# Antibody variants against a nuclear transport factor 2 family protein

The target is a nuclear transport factor 2 family protein from Pseudomonadota.

Target sequence: MDEFNMFAERYVAAWNETDAEARRAAIAALWTQDGAQLNKTLEAHGHQAIETRIVNSHNKWVRDAGYLFRSARNADGHHNTVKFSWEMVRPDDGTVVSVGVDFLLLDEEGRILADYQFIEPSRPART

Starting antibody Fv, with each chain numbered sequentially: VH: QVQLQQSGAELVKPGASVKLSCKASGYTFTRRSLYWVKQRPGQGLEWIGEITPSSGSTNFNEKFKSKATLTVDKSSSTAYMQLSSLTSEDSAVYYCTRWFFFPYWGQGTLVTVSA VL: DIQMTQSPASLSVSVGETVTITCRASENIGSFLAWYQQKQGKSPQLLVYAASKLLDGVPSRFSGSGSGTQYSLKINSLQSEDFGSYYCQHEIKSPHTFGGGTKLEIK

Predicted structure:
Amino acid sequence: MDEFNMFAERYVAAWNETDAEARRAAIAALWTQDGAQLNKTLEAHGHQAIETRIVNSHNKWVRDAGYLFRSARNADGHHNTVKFSWEMVRPDDGTVVSVGVDFLLLDEEGRILADYQFIEPSRPART
Amino acid sequence: QVQLQQSGAELVKPGASVKLSCKASGYTFTRRSLYWVKQRPGQGLEWIGEITPSSGSTNFNEKFKSKATLTVDKSSSTAYMQLSSLTSEDSAVYYCTRWFFFPYWGQGTLVTVSA
Amino acid sequence: DIQMTQSPASLSVSVGETVTITCRASENIGSFLAWYQQKQGKSPQLLVYAASKLLDGVPSRFSGSGSGTQYSLKINSLQSEDFGSYYCQHEIKSPHTFGGGTKLEIK
């Protein structure tokens, strides 16, 4: 087990978290105060905006569609970076319905300064 | 390859102070927080406090805020914990550990407070 | 501070038995929970992180579960090398407090 995969597991858990207070605490544990979460169509700066981004994704894909996010267990890192893949899966059988990569820049204390998220083009889902 | 090397056992008298060290190697010292844990003989683990080596910033369990002082020496990649006004309740093994990704633990330092 | 209430404080059990140790957090910790094993005279060793993820090399007879405020560590078919002390620890915010521990002894 390497420490980058452990980081990725903690990161992904925030997106699956159903309790608002626990999610808020996880975001503060993971991102710097002015940290960012960015993809091709969205940018969120600061804990409140990141929380809104995560809540919207969680409500759409986890709460309403019944999927879960998981790490692909391929995390790696160097020079205050972490890169890892994630999967959105159907819990019943583990079918992968979406994949992406996050590239993270960390501060000197290992918190996320910027998270560059790359989501693969959508796949058909039967839910 | 990550190692935390702690200083040797201490035998000290009540009322004295002691300074324990934890020398880190195998990673960039300023990129990871360190924290300290107390374990009295036959008892559980108690989280004492943490230090962020890059800034020197600390957070403490309130129980230990007046007992422990945490510092670092960045040039030697060494963290220190000073325990003041020692009593028999301070007799314990003290561990340093690296927080964040994978927890690496030092071997522990036994402190014995004896009149 | 988040308090971690661990039970039982001790167990006397035989090889082959199944053991469950529980840990209750005073507030939701979002699965930021680790389980440690400590052999006498040794530093604690991580077994489980993120509530349910086994560290590589940990035998599959160990499993972690739970969410929110309630978590468990289960050891199926206990082996002689499993005796020692077990601790939960939350990692969601400072201070990262430990449970009171469970001492697992040979009956």

All structures and binding outcomes here are computed predictions, and none has been measured in the lab.

## Charged contacts and the heavy-chain loops

The first trial combines H:R31->H and L:D56->N (H: marks the heavy chain, L: the light chain, and unprefixed residues belong to the target). In CDR-H1, H:R31 rests against H79 and N80. In CDR-L2, L:D56 touches M1 and forms a salt bridge with R73. Predicted binding is reduced. The histidine reaches only N80, and the asparagine hydrogen-bonds to D2 in place of the old contacts. Losing the charge that pairs with R73 is a plausible cause, though either change may contribute.

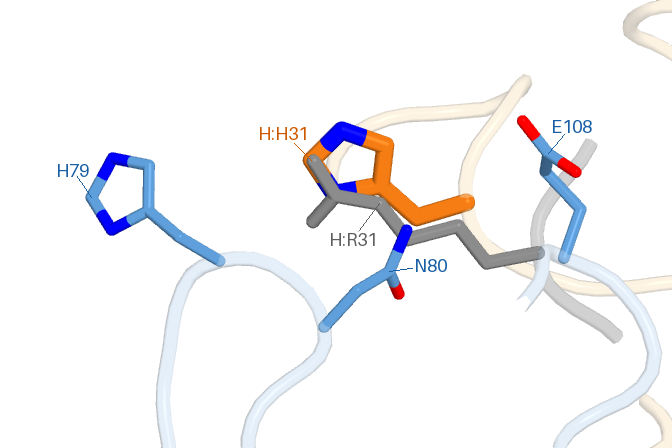
H:R31->H near H79, N80 and E108, with the old side chain in gray, the new one in orange and target residues in blue. The close-ups each come from a single predicted structure, whose polar contacts are dashed; the discussion ignores those that don't recur across predictions.

The second trial pairs L:Y49->L with L:D56->T. The framework residue L:Y49 lies against M6 and E9 on the target's first helix, while L:D56 holds R73. The variant comes out far behind in the prediction, with no reliable placement on the target. Giving up an aromatic surface and a salt bridge together probably leaves this side of the interface too little support.

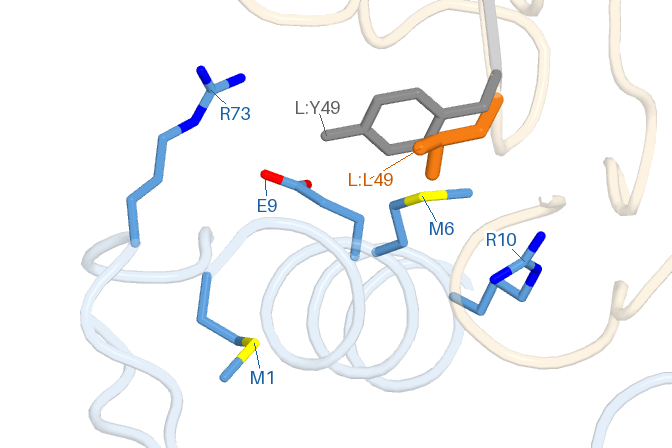
L:Y49->L with target residues M1, M6, E9, R10 and R73.

Next come H:S54->R and H:R98->L. H:S54, in CDR-H2, only grazes E108, whereas H:R98, in CDR-H3, makes a salt bridge with E3. Predicted binding drops. The new arginine does pair with E108, but the leucine finds no lasting contact. A charge pair on that target loop apparently cannot make up for the one lost at the helix.

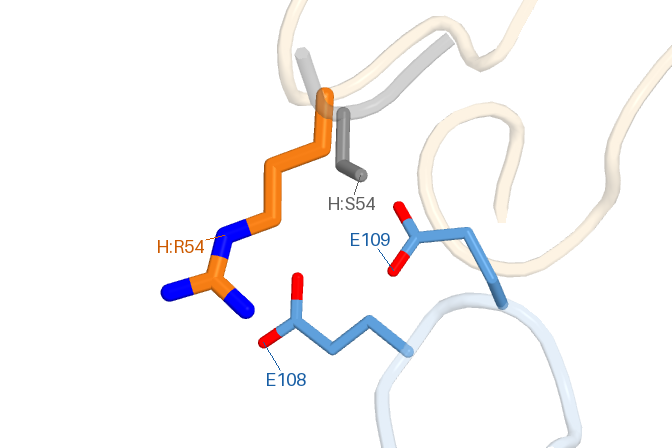
H:S54->R beside E108 and E109.

The fourth trial makes H:S54->K and L:D56->W, again replacing the serine near E108 and the aspartate at R73. This pair falls behind in the prediction. The lysine leans on E108 without a salt bridge, and the tryptophan has no stable partner. Every variant so far that removes the charge of L:D56 fares worse, which suggests it matters, although it has never been changed alone.

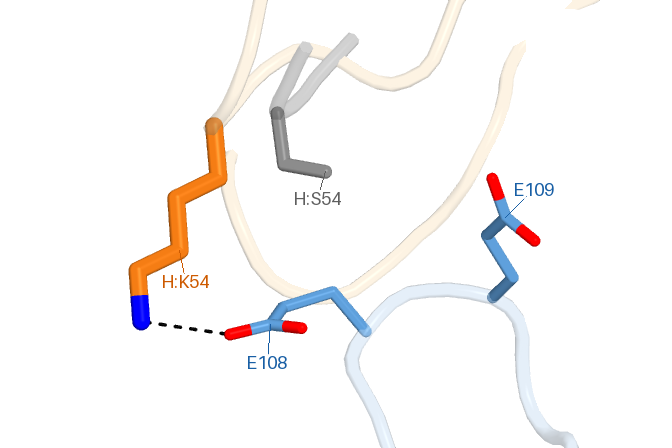
H:S54->K beside E108 and E109.

Trial five brings H:S55->Y and L:E91->F. H:S55 has no regular contact with the target, while L:E91, in CDR-L3, forms a salt bridge with R10. Predicted binding is sharply reduced, and the modelled complex is too uncertain to interpret. Phenylalanine cannot balance the charge of R10, a likely cost, but the bulky tyrosine could also interfere.

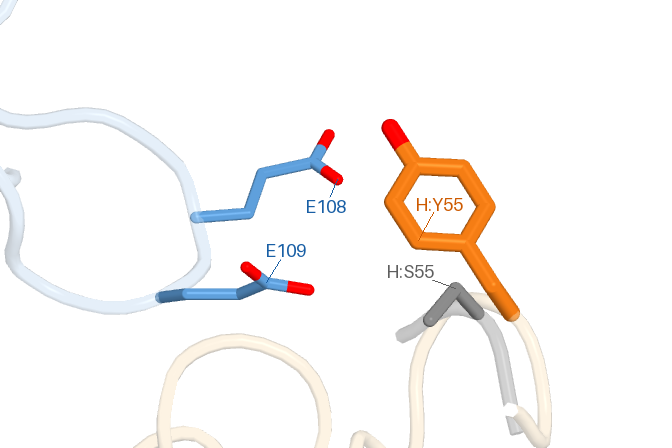
H:S55->Y near E108 and E109, with the variant superimposed on the earlier design's pose.

The sixth trial tests H:S33->R and H:F100->P. H:S33, in CDR-H1, makes no lasting contact, and H:F100, in CDR-H3, sits against the strand residue G110. The prediction puts this variant ahead, and it becomes the best design so far, so both changes carry forward.

The arginine lies along E109 and hydrogen-bonds to its backbone, despite coming near the like-charged R111. The proline keeps the G110 contact, and its backbone accepts a hydrogen bond from R10. H:F101 also gains contact with V82. Arginine's reach and proline's stiffening of the loop could both help, and the trial does not separate them.

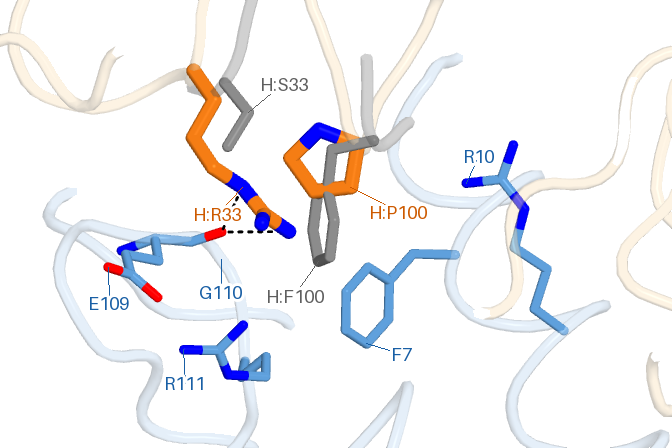
H:F100->P and H:S33->R among F7, R10, E109, G110 and R111.

## Along the target's first helix

Trial seven introduces H:R32->Y and L:K53->F. Both original residues form salt bridges with this helix, H:R32 with E3 and L:K53 with E9. Predicted binding is greatly reduced, and no dependable pose emerges. Removing both positive charges opposite these glutamates may be too much at once.

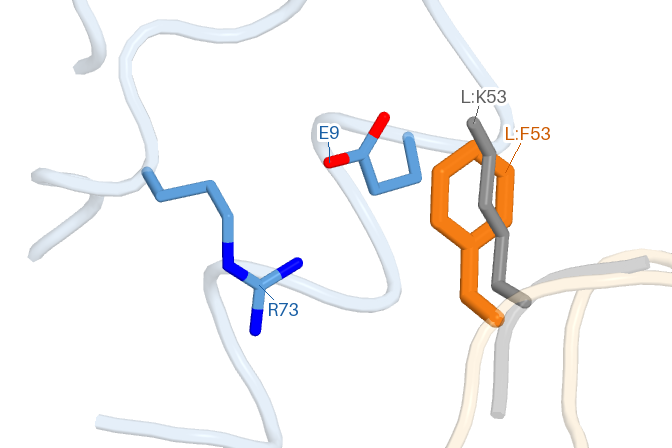
L:K53->F with target residues E9 and R73.

The eighth trial repeats H:R32->Y, this time with L:E91->D, altering the partners of E3 and R10. It comes out behind the best design so far in the prediction. The tyrosine offers E3 a hydrogen bond in place of a salt bridge, the shorter aspartate hardly reaches R10, and H:P100 loses G110. Since H:R32->Y is shared with the previous trial, E3 probably prefers a charged partner here.

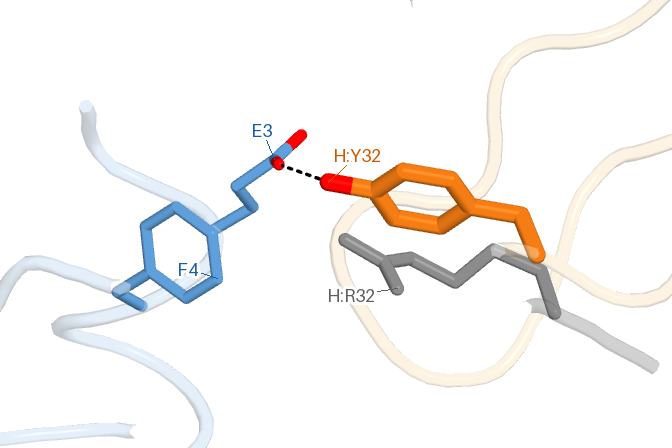
H:R32->Y beside E3 and F4.

Trial nine makes a single change, H:P103->L, at a CDR-H3 position that just brushes M6. Predicted binding is improved, and the leucine joins the best design so far.

It nestles against E3 and M6, and the surrounding contacts rearrange. H:S54 gains a hydrogen bond to E108, H:W99 takes over G110 from H:P100, and H:F101 trades E3 for M6. The backbone bond from H:P100 to R10 disappears. The gain belongs to this one change, and may come from leucine's nonpolar fit against methionine, from freeing the loop's backbone, or from both.

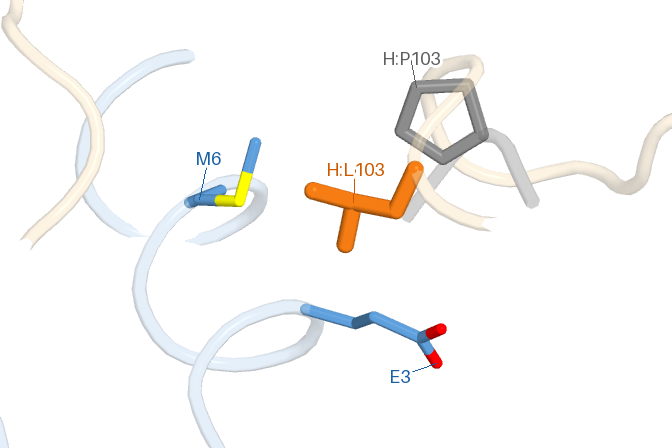
H:P103->L beside E3 and M6.

The tenth trial enlarges two CDR-H3 side chains, with H:F101->Y and H:L103->F. H:F101 lies against M6, F7 and R10, and H:L103 against E3 and M6. In the prediction, the variant lands far behind. The tyrosine loses F7 and the new phenylalanine loses E3, while L:Y49 switches its hydrogen bond from E9 to R73. This patch may have little room for an extra hydroxyl or a larger ring.

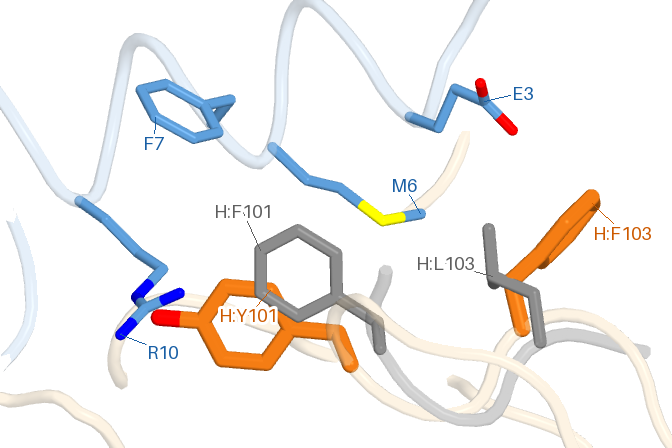
H:F101->Y and H:L103->F with E3, M6, F7 and R10.

## The light-chain surface and its neighbors

Trial eleven combines H:Y104->H and L:I92->V. H:Y104 only skims E3, while L:I92, in CDR-L3, covers A25 and A29 on another target helix. Predicted binding falls steeply. The histidine remains marginal at E3, and the valine loses A25 and scarcely meets A29. Alanines are short, so covering them probably takes isoleucine's extra reach. These small differences do not fully explain so large a drop.

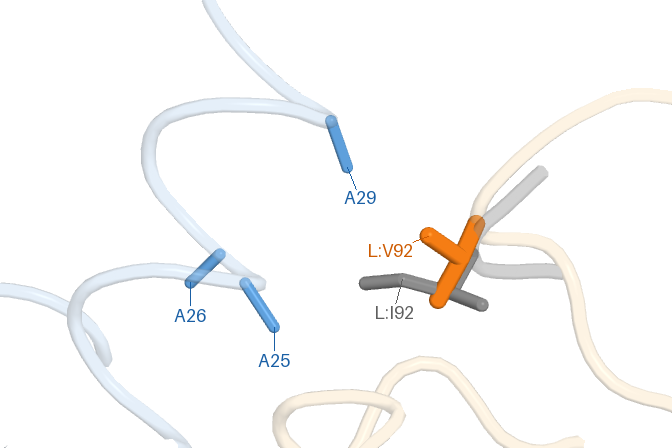
L:I92->V facing A25, A26 and A29.

The twelfth trial makes L:Y49->E and L:D56->E. The tyrosine touches M6 and hydrogen-bonds to E9, and the aspartate pairs with R73 while sitting close to the like-charged D2. Predicted binding is much reduced, leaving no trustworthy pose. Glutamate at L:49 would remove the ring and put a negative charge near E9. The longer acid at L:56 might also fit poorly, even though it keeps the charge.

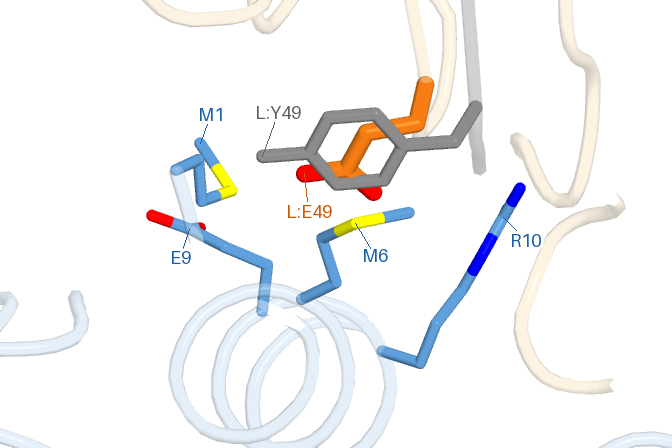
L:Y49->E with M1, M6, E9 and R10.

Trial thirteen brings together L:K53->F and L:E91->D. By now L:K53 has only a faint contact with E9, while L:E91 still pairs with R10. The variant comes out ahead in the prediction, and both changes enter the best design so far.

The phenylalanine rests against E9 and the aspartate keeps the R10 salt bridge, although H:L103 loses M6. With the lysine's charge pair already gone, a ring against the carbon chain of E9 may be more useful. Both changes appeared earlier in variants that fell behind, each alongside H:R32->Y. That points toward the loss of H:R32 as the earlier problem, but H:P103->L has since altered the setting too.

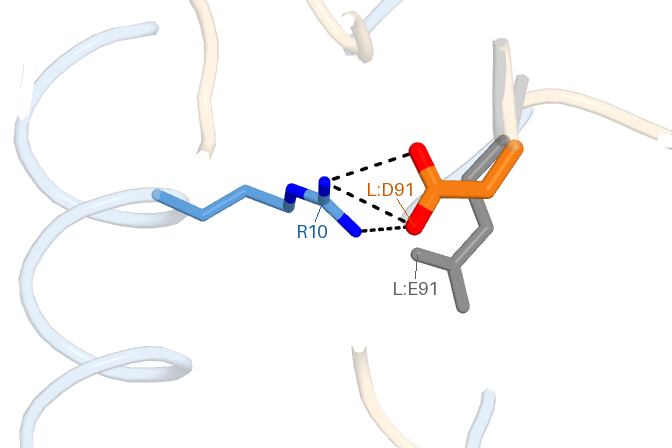
L:E91->D opposite R10.

The fourteenth trial tests H:S55->N and L:F32->I. H:S55 now grazes E108, and L:F32, in CDR-L1, spans R10, A26, A29 and L30. Binding is predicted to be far weaker. The asparagine gains a hydrogen bond to E109, but the isoleucine retains only R10. The antibody shifts on the target, breaking the contacts of H:S54 with E108 and H:F101 with F7. The broad ring probably braces the two helices in a way isoleucine cannot.

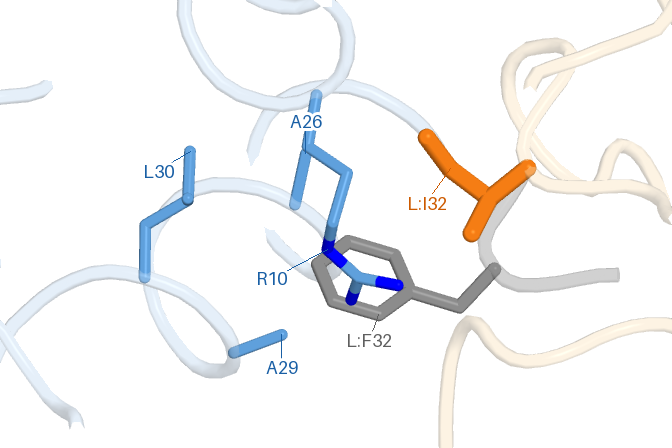
L:F32->I with R10, A26, A29 and L30.

Trial fifteen changes only L:S94->L, at a CDR-L3 position with no persistent target contact. Predicted binding is reduced. The leucine finds no partner either, and L:N28 loses its contact with E21. An indirect effect on loop shape is possible, but the contacts give no clear explanation.

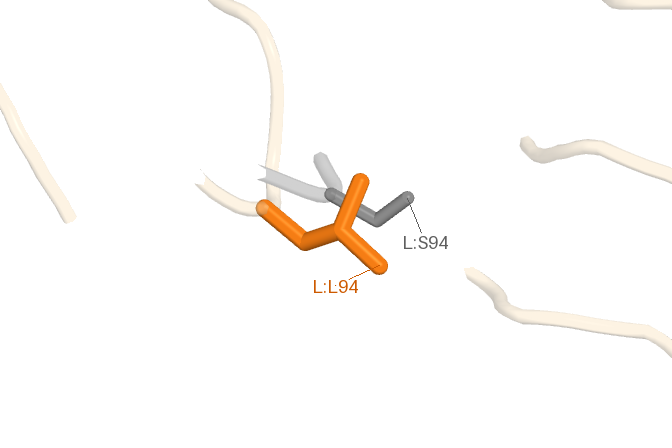
L:S94->L, with no target residue near enough to be drawn.

## What the predictions favor at this interface

The best design overall comes from trial thirteen and carries H:S33->R, H:F100->P, H:P103->L, L:K53->F and L:E91->D. Its modelled interface is confident, and its predicted binding is greatly improved over the start.

Final sequence: VH: QVQLQQSGAELVKPGASVKLSCKASGYTFTRRRLYWVKQRPGQGLEWIGEITPSSGSTNFNEKFKSKATLTVDKSSSTAYMQLSSLTSEDSAVYYCTRWPFFLYWGQGTLVTVSA VL: DIQMTQSPASLSVSVGETVTITCRASENIGSFLAWYQQKQGKSPQLLVYAASFLLDGVPSRFSGSGSGTQYSLKINSLQSEDFGSYYCQHDIKSPHTFGGGTKLEIK

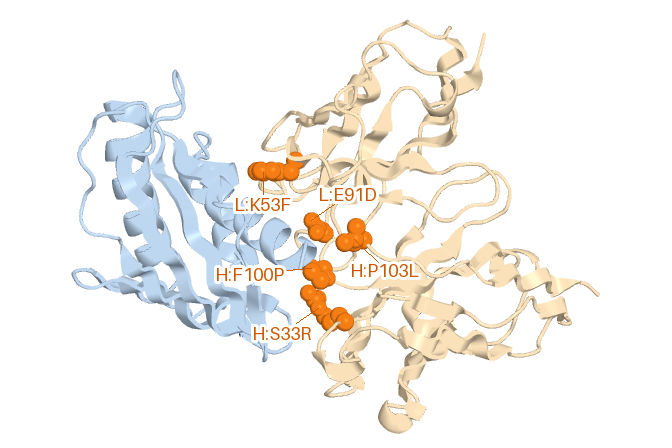
The final complex, with the target in pale blue, the antibody in pale orange and side chains that differ from the start as orange spheres.

The predictions favor a binder that matches the charges on the target's first helix and covers the nonpolar surface between them. E3 pairs with arginines at H:32 and H:98, R10 with an acid at L:91, and nearby R73 with aspartate at L:56. Phenylalanine at H:101 covers M6 and F7, while tyrosine at L:49 and phenylalanine at L:53 meet E9. Leucine is favored over proline at H:103.

On the neighboring helix, A25, A26, A29 and L30 suit sizeable hydrophobic residues, namely L:F32 and L:I92. Around E108 to G110, the favored arrangement has hydrogen bonds from H:R33 and H:S54, with H:W99 against the glycine and proline next to it at H:100.

The predictions discourage removing the established salt bridges to E3, R10 and R73, replacing the ring of L:Y49, shrinking L:F32 or L:I92, enlarging H:F101 and H:L103 together, and putting leucine at L:94. Most of these lessons come from paired changes, so they are firmer for the combinations than for any single residue.